# Mutating a minibinder against a BlaI/MecI/CopY family regulator

The target is a BlaI/MecI/CopY family transcriptional regulator from Eubacteriales.

Target sequence: MLKKTITPIEKKVMMSIWCTDHPMALAELVQTVNNRYGTDWKPQTISTYLAKLVVKKYLRFERAGRVFLYYPEVTQEEFTIHELKDFFEYYDTFNGEDFLNALQESGKLTPEDLAEIKQFLDSSEK

Starting binder: MSELIEELMRAIEALADEIEEAEENGESEERIFELTLTYAFLSVIYAYLLKGGDEEKARRMLNRFFQ

This is the structural model for those sequences.
Amino acid sequence: MLKKTITPIEKKVMMSIWCTDHPMALAELVQTVNNRYGTDWKPQTISTYLAKLVVKKYLRFERAGRVFLYYPEVTQEEFTIHELKDFFEYYDTFNGEDFLNALQESGKLTPEDLAEIKQFLDSSEK
Amino acid sequence: MSELIEELMRAIEALADEIEEAEENGESEERIFELTLTYAFLSVIYAYLLKGGDEEKARRMLNRFFQ
């Protein structure tokens, strides 16, 4: 099932969750997000984004005593691959072949590098 | 999570913000294209590493791209 698009702020919340090695309740999530991005977002603000991410099927929660623990339903790998595909579709002129041509024309990579990237992109089209 | 994967994730996030800002500010098409190419390249390297790709190859490609 296709995942719904998330906003930049929702992405920051997801990144904080993916980079933490355990499920978190709201209080810890607020601290983690604020520490990671240097923000001072309030618990109610983060709670709102968590609810949106649950509705969008990026997160689920489980009750643990008096708090809810949040778990990712979309892995970081799945999200990154999906974003890359959307990026190629969104920019229309940046399909995989156009991307490789742009890299080649930049002169920044060797022919061997370009072949490696092409091989990876070809294997990912499934 | 490896240190390189963390660095790439943060760089990709920063580039996404920079592209959005550049578009809002009406920066040149050439500048936006340069940012977009960099974003796509880092995203491909990032995905490559997440799928178990060779970190040393990734570092060499990154070093050459930003030389």
């Amino acid at each position: 099932m296709l995942k719904k698009t998330i906003t930049p702020i929702e992405k920051k919340v997801m990144m904080s969750i993916w980079c933490t090695d355990h499920p978190m309740a709201l209080a810890e999530l607020v601290q983690t997000v604020n520490n990671r991005y240097g923000t001072d977002w309030k618990p109610q603000t983060i709670s709102t984004y968590l609810a949106k991410l649950v509705v969008k099927k990026y997160l689920r929660f489980e009750r643990a005593g008096r708090v809810f623990l949040y778990y990712p339903e979309v892995t970081q790998e799945e999200f990154t691959i999906h974003e890359l595909k959307d990026f190629f579709e969104y920019y229309d002129t940046f399909n995989g072949e156009d991307f490789l041509n742009a890299l080649q024309e930049s002169g920044k990579l060797t022919p061997e590098d370009l072949a490696e990237i092409k091989q990876f992109l070809d294997s990912s089209e499934k | 999570m490896s240190e390189l994967i963390e660095e790439l994730m943060r760089a990709i996030e920063a580039l996404a913000d920079e592209i959005e800002e550049a578009e809002e500010n009406g920066e040149s098409e050439e500048r936006i294209f340069e940012l977009t190419l960099t974003y796509a390249f880092l995203s491909v390297i990032y995905a490559y590493l997440l799928k178990g790709g060779d970190e040393e190859k990734a570092r060499r490609m990154l070093n050459r791209f930003f030389q």

All structures and binding changes here are computed predictions, and none has been checked by experiment.

## 1. Glu13, Phe33 and Phe41

The first mutant has asparagine in place of the binder's Glu13, glutamine in place of Phe33 and alanine in place of Phe41. On the target, Glu13 hydrogen-bonds to Tyr37, Phe33 touches Phe94 and Ala102, and Phe41 nestles among Phe99, Leu103, Leu109 and Ile117.

It is predicted to bind far more weakly than the start, which remains the running best. No reliable complex emerges. Emptying the hydrophobic pocket around Phe41 is a plausible cause, though that mutation is not isolated.

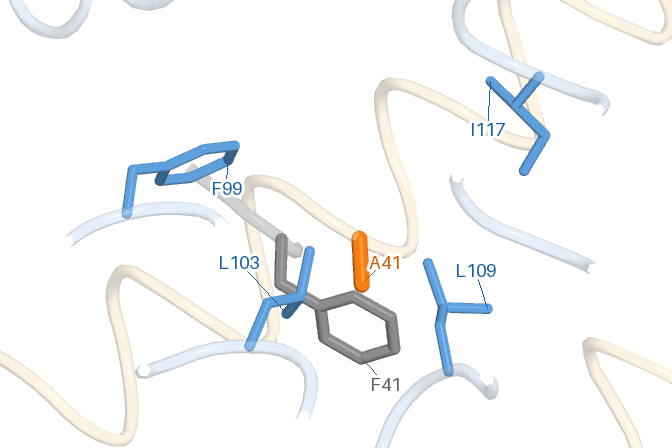
Alanine in place of Phe41 near target Phe99, Leu103, Leu109 and Ile117, with the old side chain gray, the new one orange and target residues blue. Throughout, dashed lines are the polar contacts of just the one model drawn; the text counts only contacts that most of the models share.

## 2. Phe33, Tyr39 and Arg64

Here the binder has tyrosine in place of Phe33, isoleucine in place of Tyr39 and asparagine in place of Arg64. Tyr39 rests on target Phe87, while Arg64 touches target Thr110 and forms a salt bridge with Asp113.

The mutant scores below the running best. Tyr33 keeps only target Phe94, Ile39 still reaches Phe87, and Asn64 merely grazes the target. Losing the arginine may matter, although binder Arg60 takes over the salt bridge.

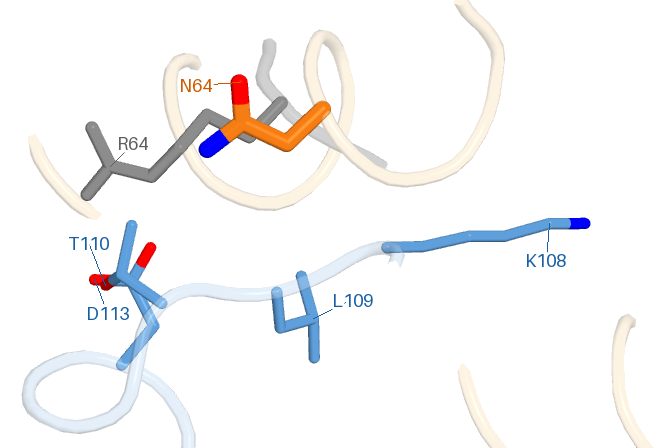
Asparagine in place of Arg64, with target Lys108, Leu109, Thr110 and Asp113.

## 3. Lys57

Next comes histidine in place of Lys57, a residue in the binder's third helix that pairs with target Glu116.

Predicted binding is essentially unchanged, so the lysine stays. His57 hydrogen-bonds to target Asp113 and Glu116, which probably makes up for the salt bridge.

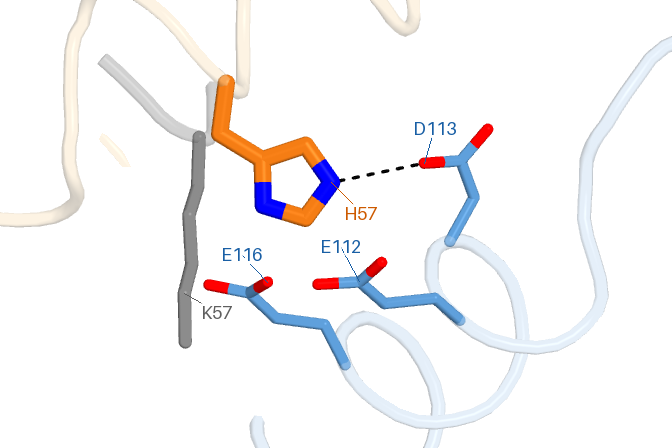
Histidine in place of Lys57, with target Glu112, Asp113 and Glu116.

## 4. Glu23

This mutant has glycine in place of Glu23, which brushes target Tyr91 from the binder's first helix.

It scores level with the running best and is set aside. Gly23 makes no lasting contact, but there was apparently little to lose.

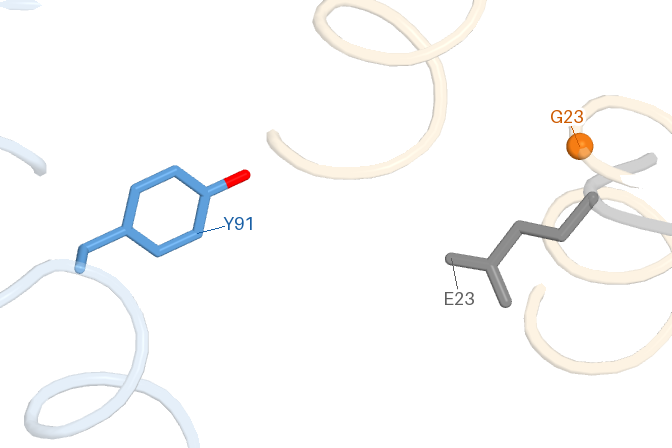
Glycine in place of Glu23, with target Tyr91.

## 5. Tyr48

The binder's second helix gets valine in place of Tyr48, which hydrogen-bonds to target Glu116 and lies against Phe120.

The score hardly moves, and the tyrosine stays. Val48 keeps the contact with target Phe120, suggesting that the hydrogen bond is dispensable.

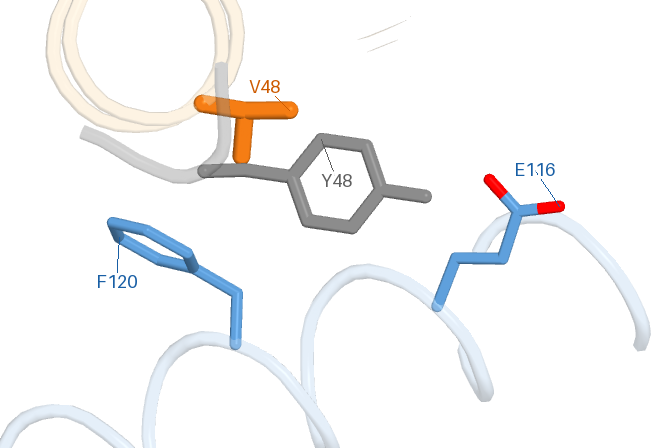
Valine in place of Tyr48, with target Glu116 and Phe120.

## 6. Thr36 and Tyr46

The second helix now has methionine in place of Thr36 and asparagine in place of Tyr46. Thr36 touches target Phe87 and Phe94, while Tyr46 hydrogen-bonds to target Gln76 and leans on Thr80.

This mutant is predicted to bind more tightly and becomes the running best. Met36 adds target Tyr91 to its contacts, whereas Asn46 only skims Thr80. A flexible, nonpolar side chain fitting among aromatic rings is the likelier explanation, but neither mutation is tested alone.

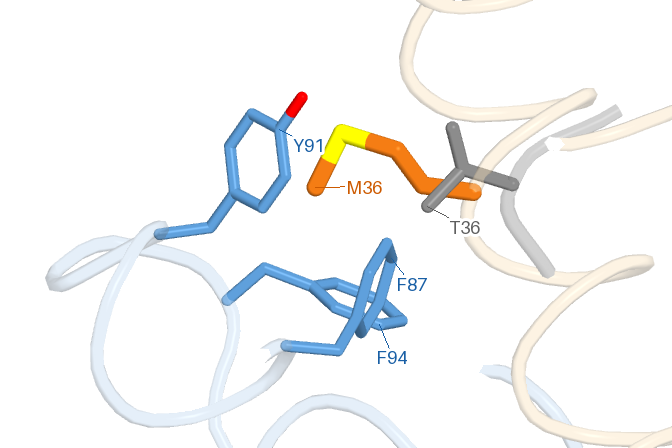
Methionine in place of Thr36, with target Phe87, Tyr91 and Phe94.

## 7. Met9, Tyr39 and Phe65

The mutations are valine in place of the binder's Met9, glutamate in place of Tyr39 and leucine in place of Phe65. On the target, Met9 touches Met15 and Gln76, Tyr39 covers Phe87, and Phe65 meets Leu103 and makes a backbone hydrogen bond with Lys108.

The result scores far below the running best. Val9 keeps only target Met15, Glu39 loses steady contact, and Leu65 touches just Lys108. A carboxylate is a poor partner for a phenyl ring, so Glu39 is a reasonable suspect, though all three may contribute.

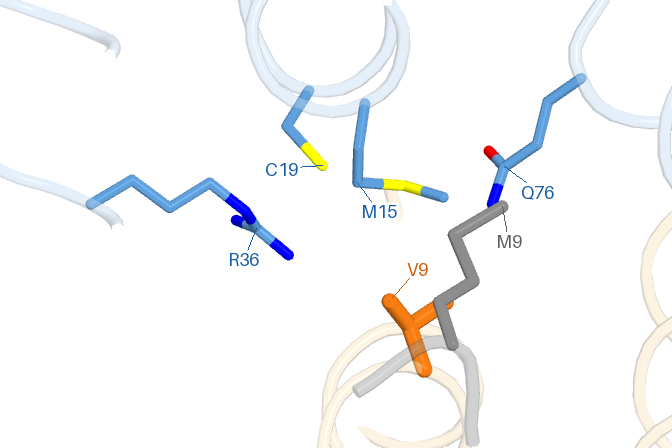
Valine in place of Met9, with target Met15, Cys19, Arg36 and Gln76.

## 8. Met36 and Leu50

This binder carries isoleucine in place of Met36, at the target's aromatic cluster, and tyrosine in place of Leu50, which touches target Gln76, Glu77 and Thr80.

Weaker binding is predicted, so both are dropped. Ile36 reaches the same rings, and Tyr50 gives up target Thr80 while hydrogen-bonding to Gln76. Binder Glu13 also loses its contacts. None of this points to a clear cause.

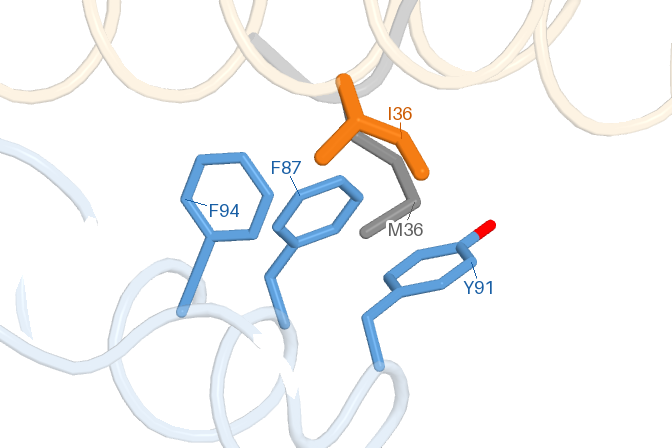
Isoleucine in place of Met36, with target Phe87, Tyr91 and Phe94.

## 9. Phe33

The only mutation is asparagine in place of the binder's Phe33, which sits against target Phe94 and Ala102.

It scores about the same as the running best and is not kept. Asn33 scarcely reaches target Phe94, so the ring seems to contribute little despite its hydrophobic neighbors.

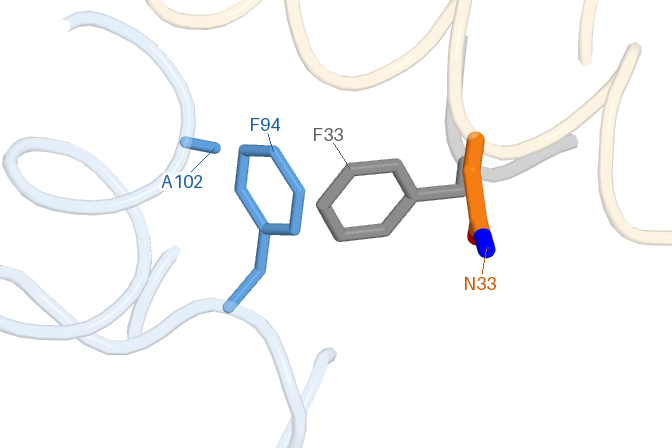
Asparagine in place of Phe33, with target Phe94 and Ala102.

## 10. Ala47, Arg64 and Phe65

Now the binder has phenylalanine in place of Ala47, glutamate in place of Arg64 and lysine in place of Phe65. On the target, Ala47 touches Phe120, Arg64 pairs with Asp113, and Phe65 contacts Leu103 and Lys108.

Predicted binding is much weaker, and the running best stands. The complex is too uncertain to show new contacts. Phe47 could crowd the interface, Glu64 could repel target Asp113, and Lys65 would bring a charge near target Leu103.

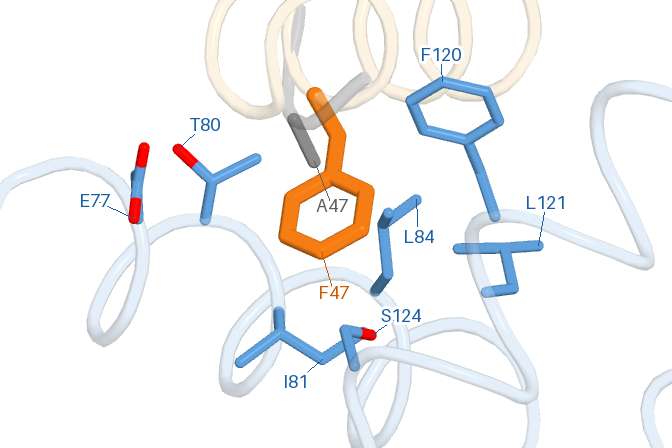
Phenylalanine in place of Ala47, with target residues including Thr80, Leu84 and Phe120.

## 11. Glu23 and Asn46

This mutant has tyrosine in place of the binder's Glu23, now hydrogen-bonded to target Tyr91, and phenylalanine in place of Asn46, which skims target Thr80.

It scores on a par with the running best, and neither mutation is adopted. Tyr23 lies against target Tyr91 and Phe46 against Gln76 and Thr80. Lost contacts at binder Met9 and Glu13 may offset the added packing.

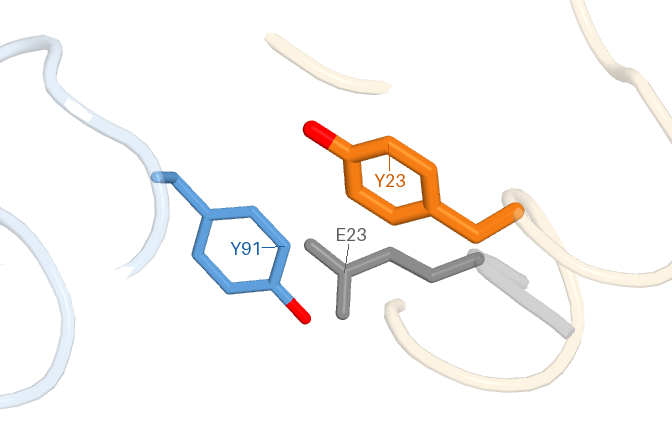
Tyrosine in place of Glu23, with target Tyr91.

## 12. Glu13, Ile19 and Phe65

The binder gets threonine in place of Glu13, leucine in place of Ile19 and histidine in place of Phe65. On the target, Glu13 contacts Met15 and Tyr37, Ile19 grazes Phe87 and Tyr91, and Phe65 meets Leu103 and Lys108.

No real change in binding is predicted, and the running best stays. Thr13 loses contact, Leu19 settles against both target rings, and His65 keeps only the backbone hydrogen bond. Gains and losses may cancel.

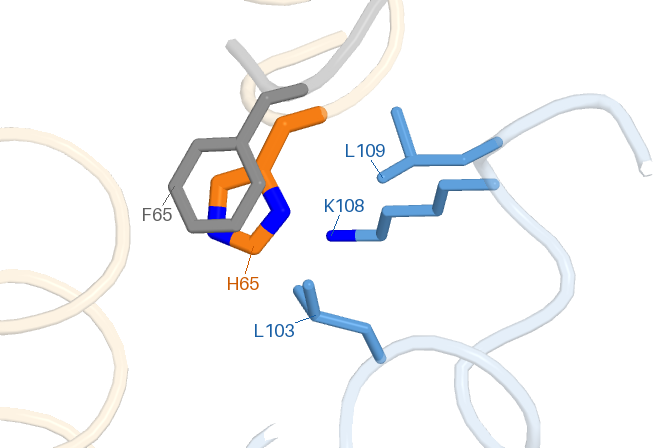
Histidine in place of Phe65, with target Leu103, Lys108 and Leu109.

## 13. Glu23

Here the binder has threonine in place of Glu23, the hydrogen-bond partner of target Tyr91.

The mutant scores much like the running best and is not retained. Thr23 has no stable contact, implying that this hydrogen bond is worth little.

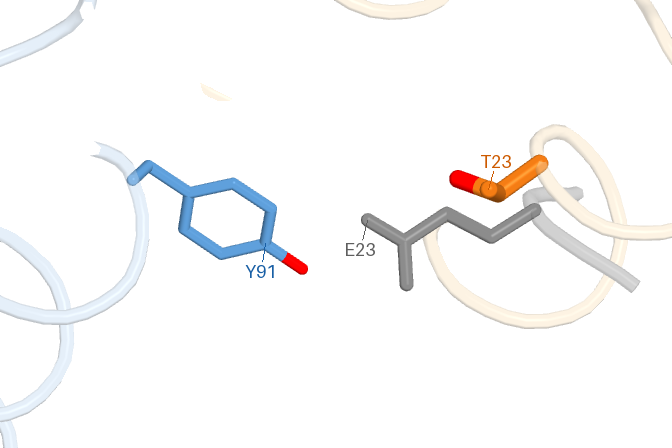
Threonine in place of Glu23, with target Tyr91.

## 14. Tyr48

The mutation is leucine in place of the binder's Tyr48, which still contacts target Phe120 and hydrogen-bonds to Glu116.

It scores above the running best and replaces it. Leu48 gives up the hydrogen bond but fits against both target residues. Since valine, on the earlier background, touched only Phe120 and was neutral, leucine's longer nonpolar side chain may simply fill the space better.

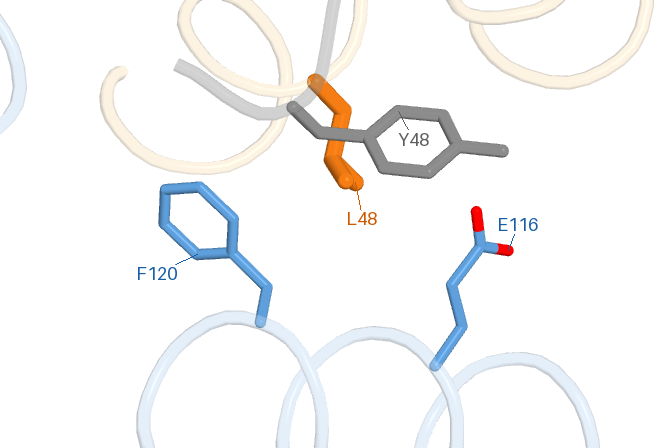
Leucine in place of Tyr48, with target Glu116 and Phe120.

## 15. Met9, Arg10 and Lys51

This binder has threonine in place of Met9, tryptophan in place of Arg10 and arginine in place of Lys51. On the target, Met9 touches Met15, Arg10 sits near the similarly charged Arg36, and Lys51 lies against Glu77 and Phe120.

Tighter binding is predicted, and all three enter the running best. Thr9 keeps target Met15 and hydrogen-bonds to Gln76, Trp10 rests on Tyr37, and Arg51 adds a salt bridge with Glu77. Relieved repulsion and the new contacts could each help, so the credit cannot be divided.

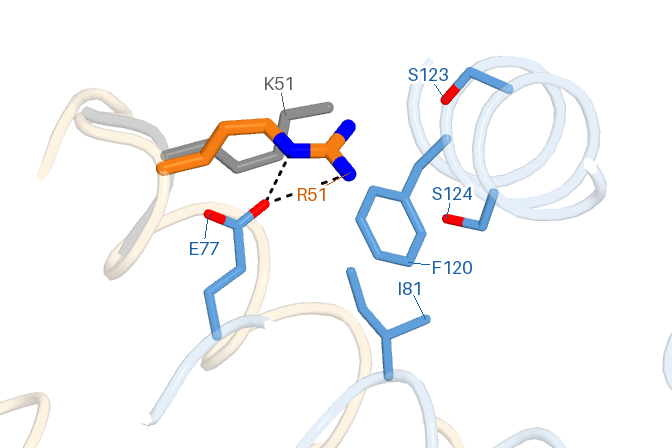
Arginine in place of Lys51, with target Glu77, Ile81, Phe120, Ser123 and Ser124.

## 16. Met36 and Phe41

The binder's second helix gets isoleucine in place of both Met36 and Phe41. Met36 lies among target Phe87, Tyr91 and Phe94, and Phe41 among Phe99, Leu103, Leu109 and Ile117.

The mutant scores far below the running best and is dropped. Ile36 keeps its partners, but Ile41 no longer reaches target Leu109 or Ile117. An underfilled pocket is a likely reason, although Ile36 also appeared in a lower-scoring mutant earlier.

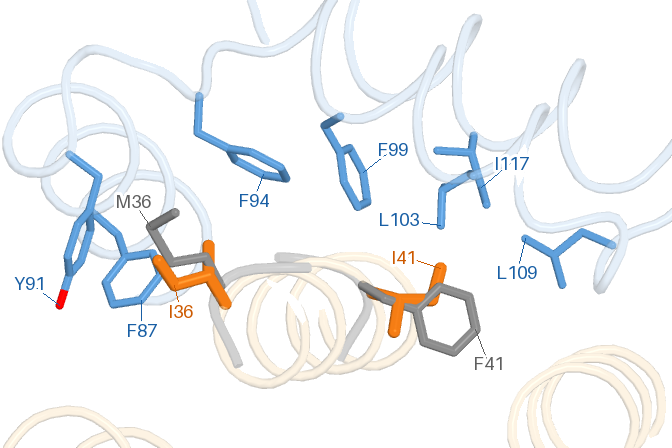
Isoleucine in place of Met36 and Phe41, with target Phe87, Tyr91, Phe94, Phe99, Leu103, Leu109 and Ile117.

## 17. Phe33

This one has histidine in place of the binder's Phe33, next to target Phe94 and Ala102.

Predicted binding stays about the same, and the phenylalanine remains. His33 touches only target Phe94. As with asparagine, the position appears tolerant.

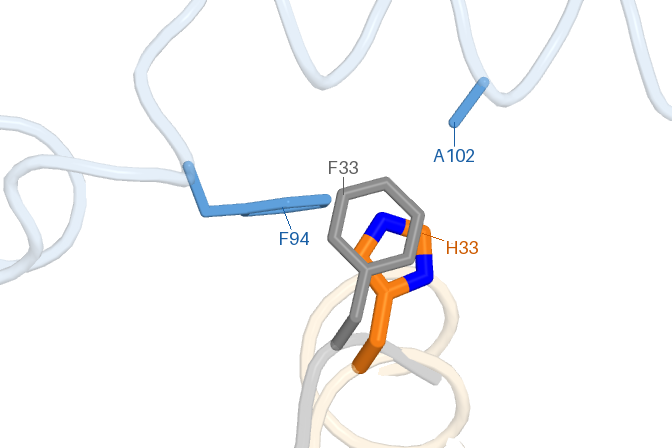
Histidine in place of Phe33, with target Phe94 and Ala102.

## 18. Met1 and Ile19

The mutations are proline in place of the binder's N-terminal Met1, which touches target Cys19, and valine in place of Ile19, which touches target Phe87.

The mutant scores roughly even with the running best, which stays. Pro1 keeps target Cys19, and Val19 reaches Phe87 and Tyr91, so preserved nonpolar contact probably explains the tie.

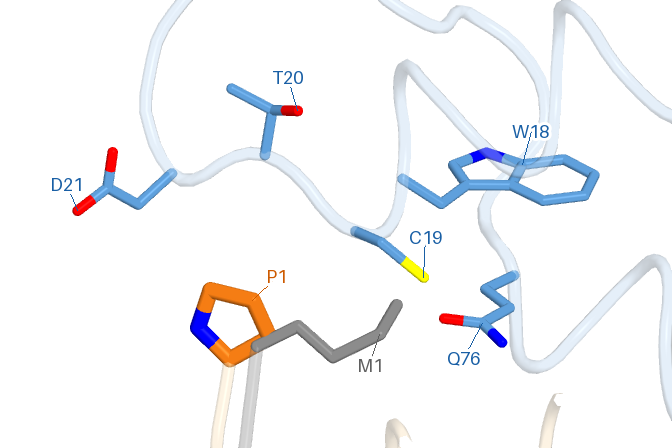
Proline in place of Met1, with target Trp18, Cys19, Thr20, Asp21 and Gln76.

## What the predictions favor

The overall best is mutant 15, which carries Thr9, Trp10, Met36, Asn46, Leu48 and Arg51. It is predicted to bind far more tightly than the start, in a confidently modelled complex.

Final binder: MSELIEELTWAIEALADEIEEAEENGESEERIFELMLTYAFLSVINALLLRGGDEEKARRMLNRFFQ

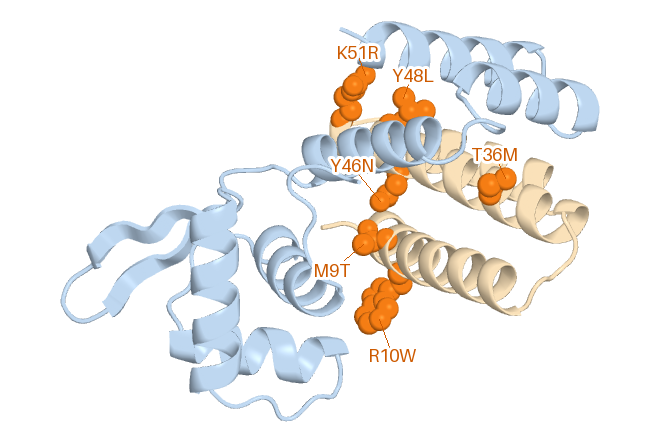
The whole final complex, with the target pale blue, the binder pale orange and side chains that differ from the start as orange spheres.

The predictions favor a hydrophobic second helix that matches the target's shape. That means a large ring at binder position 41 for the pocket lined by target Phe99, Leu103, Leu109 and Ile117, methionine at 36 for the aromatic cluster, and leucine at 48 beside target Phe120. Only the leucine's benefit is shown in isolation. Binder Leu37, Ala40 and Val44 also line this core but are never varied.

Around it, the favored design puts tyrosine at 39 against target Phe87, threonine at 9 near Gln76, and tryptophan at 10 against Tyr37. Binder Arg51, Lys57 and Arg64 complement target Glu77, Glu116 and Asp113, respectively. Binder positions 23 and 33 accept varied side chains, and histidine is tolerated at 57.

The choices to avoid, all inferred from combined mutations, are a smaller residue at 41, isoleucine at 36, bulk at 47, glutamate at 39, loss of the positive charge at 64, and leucine or lysine at 65.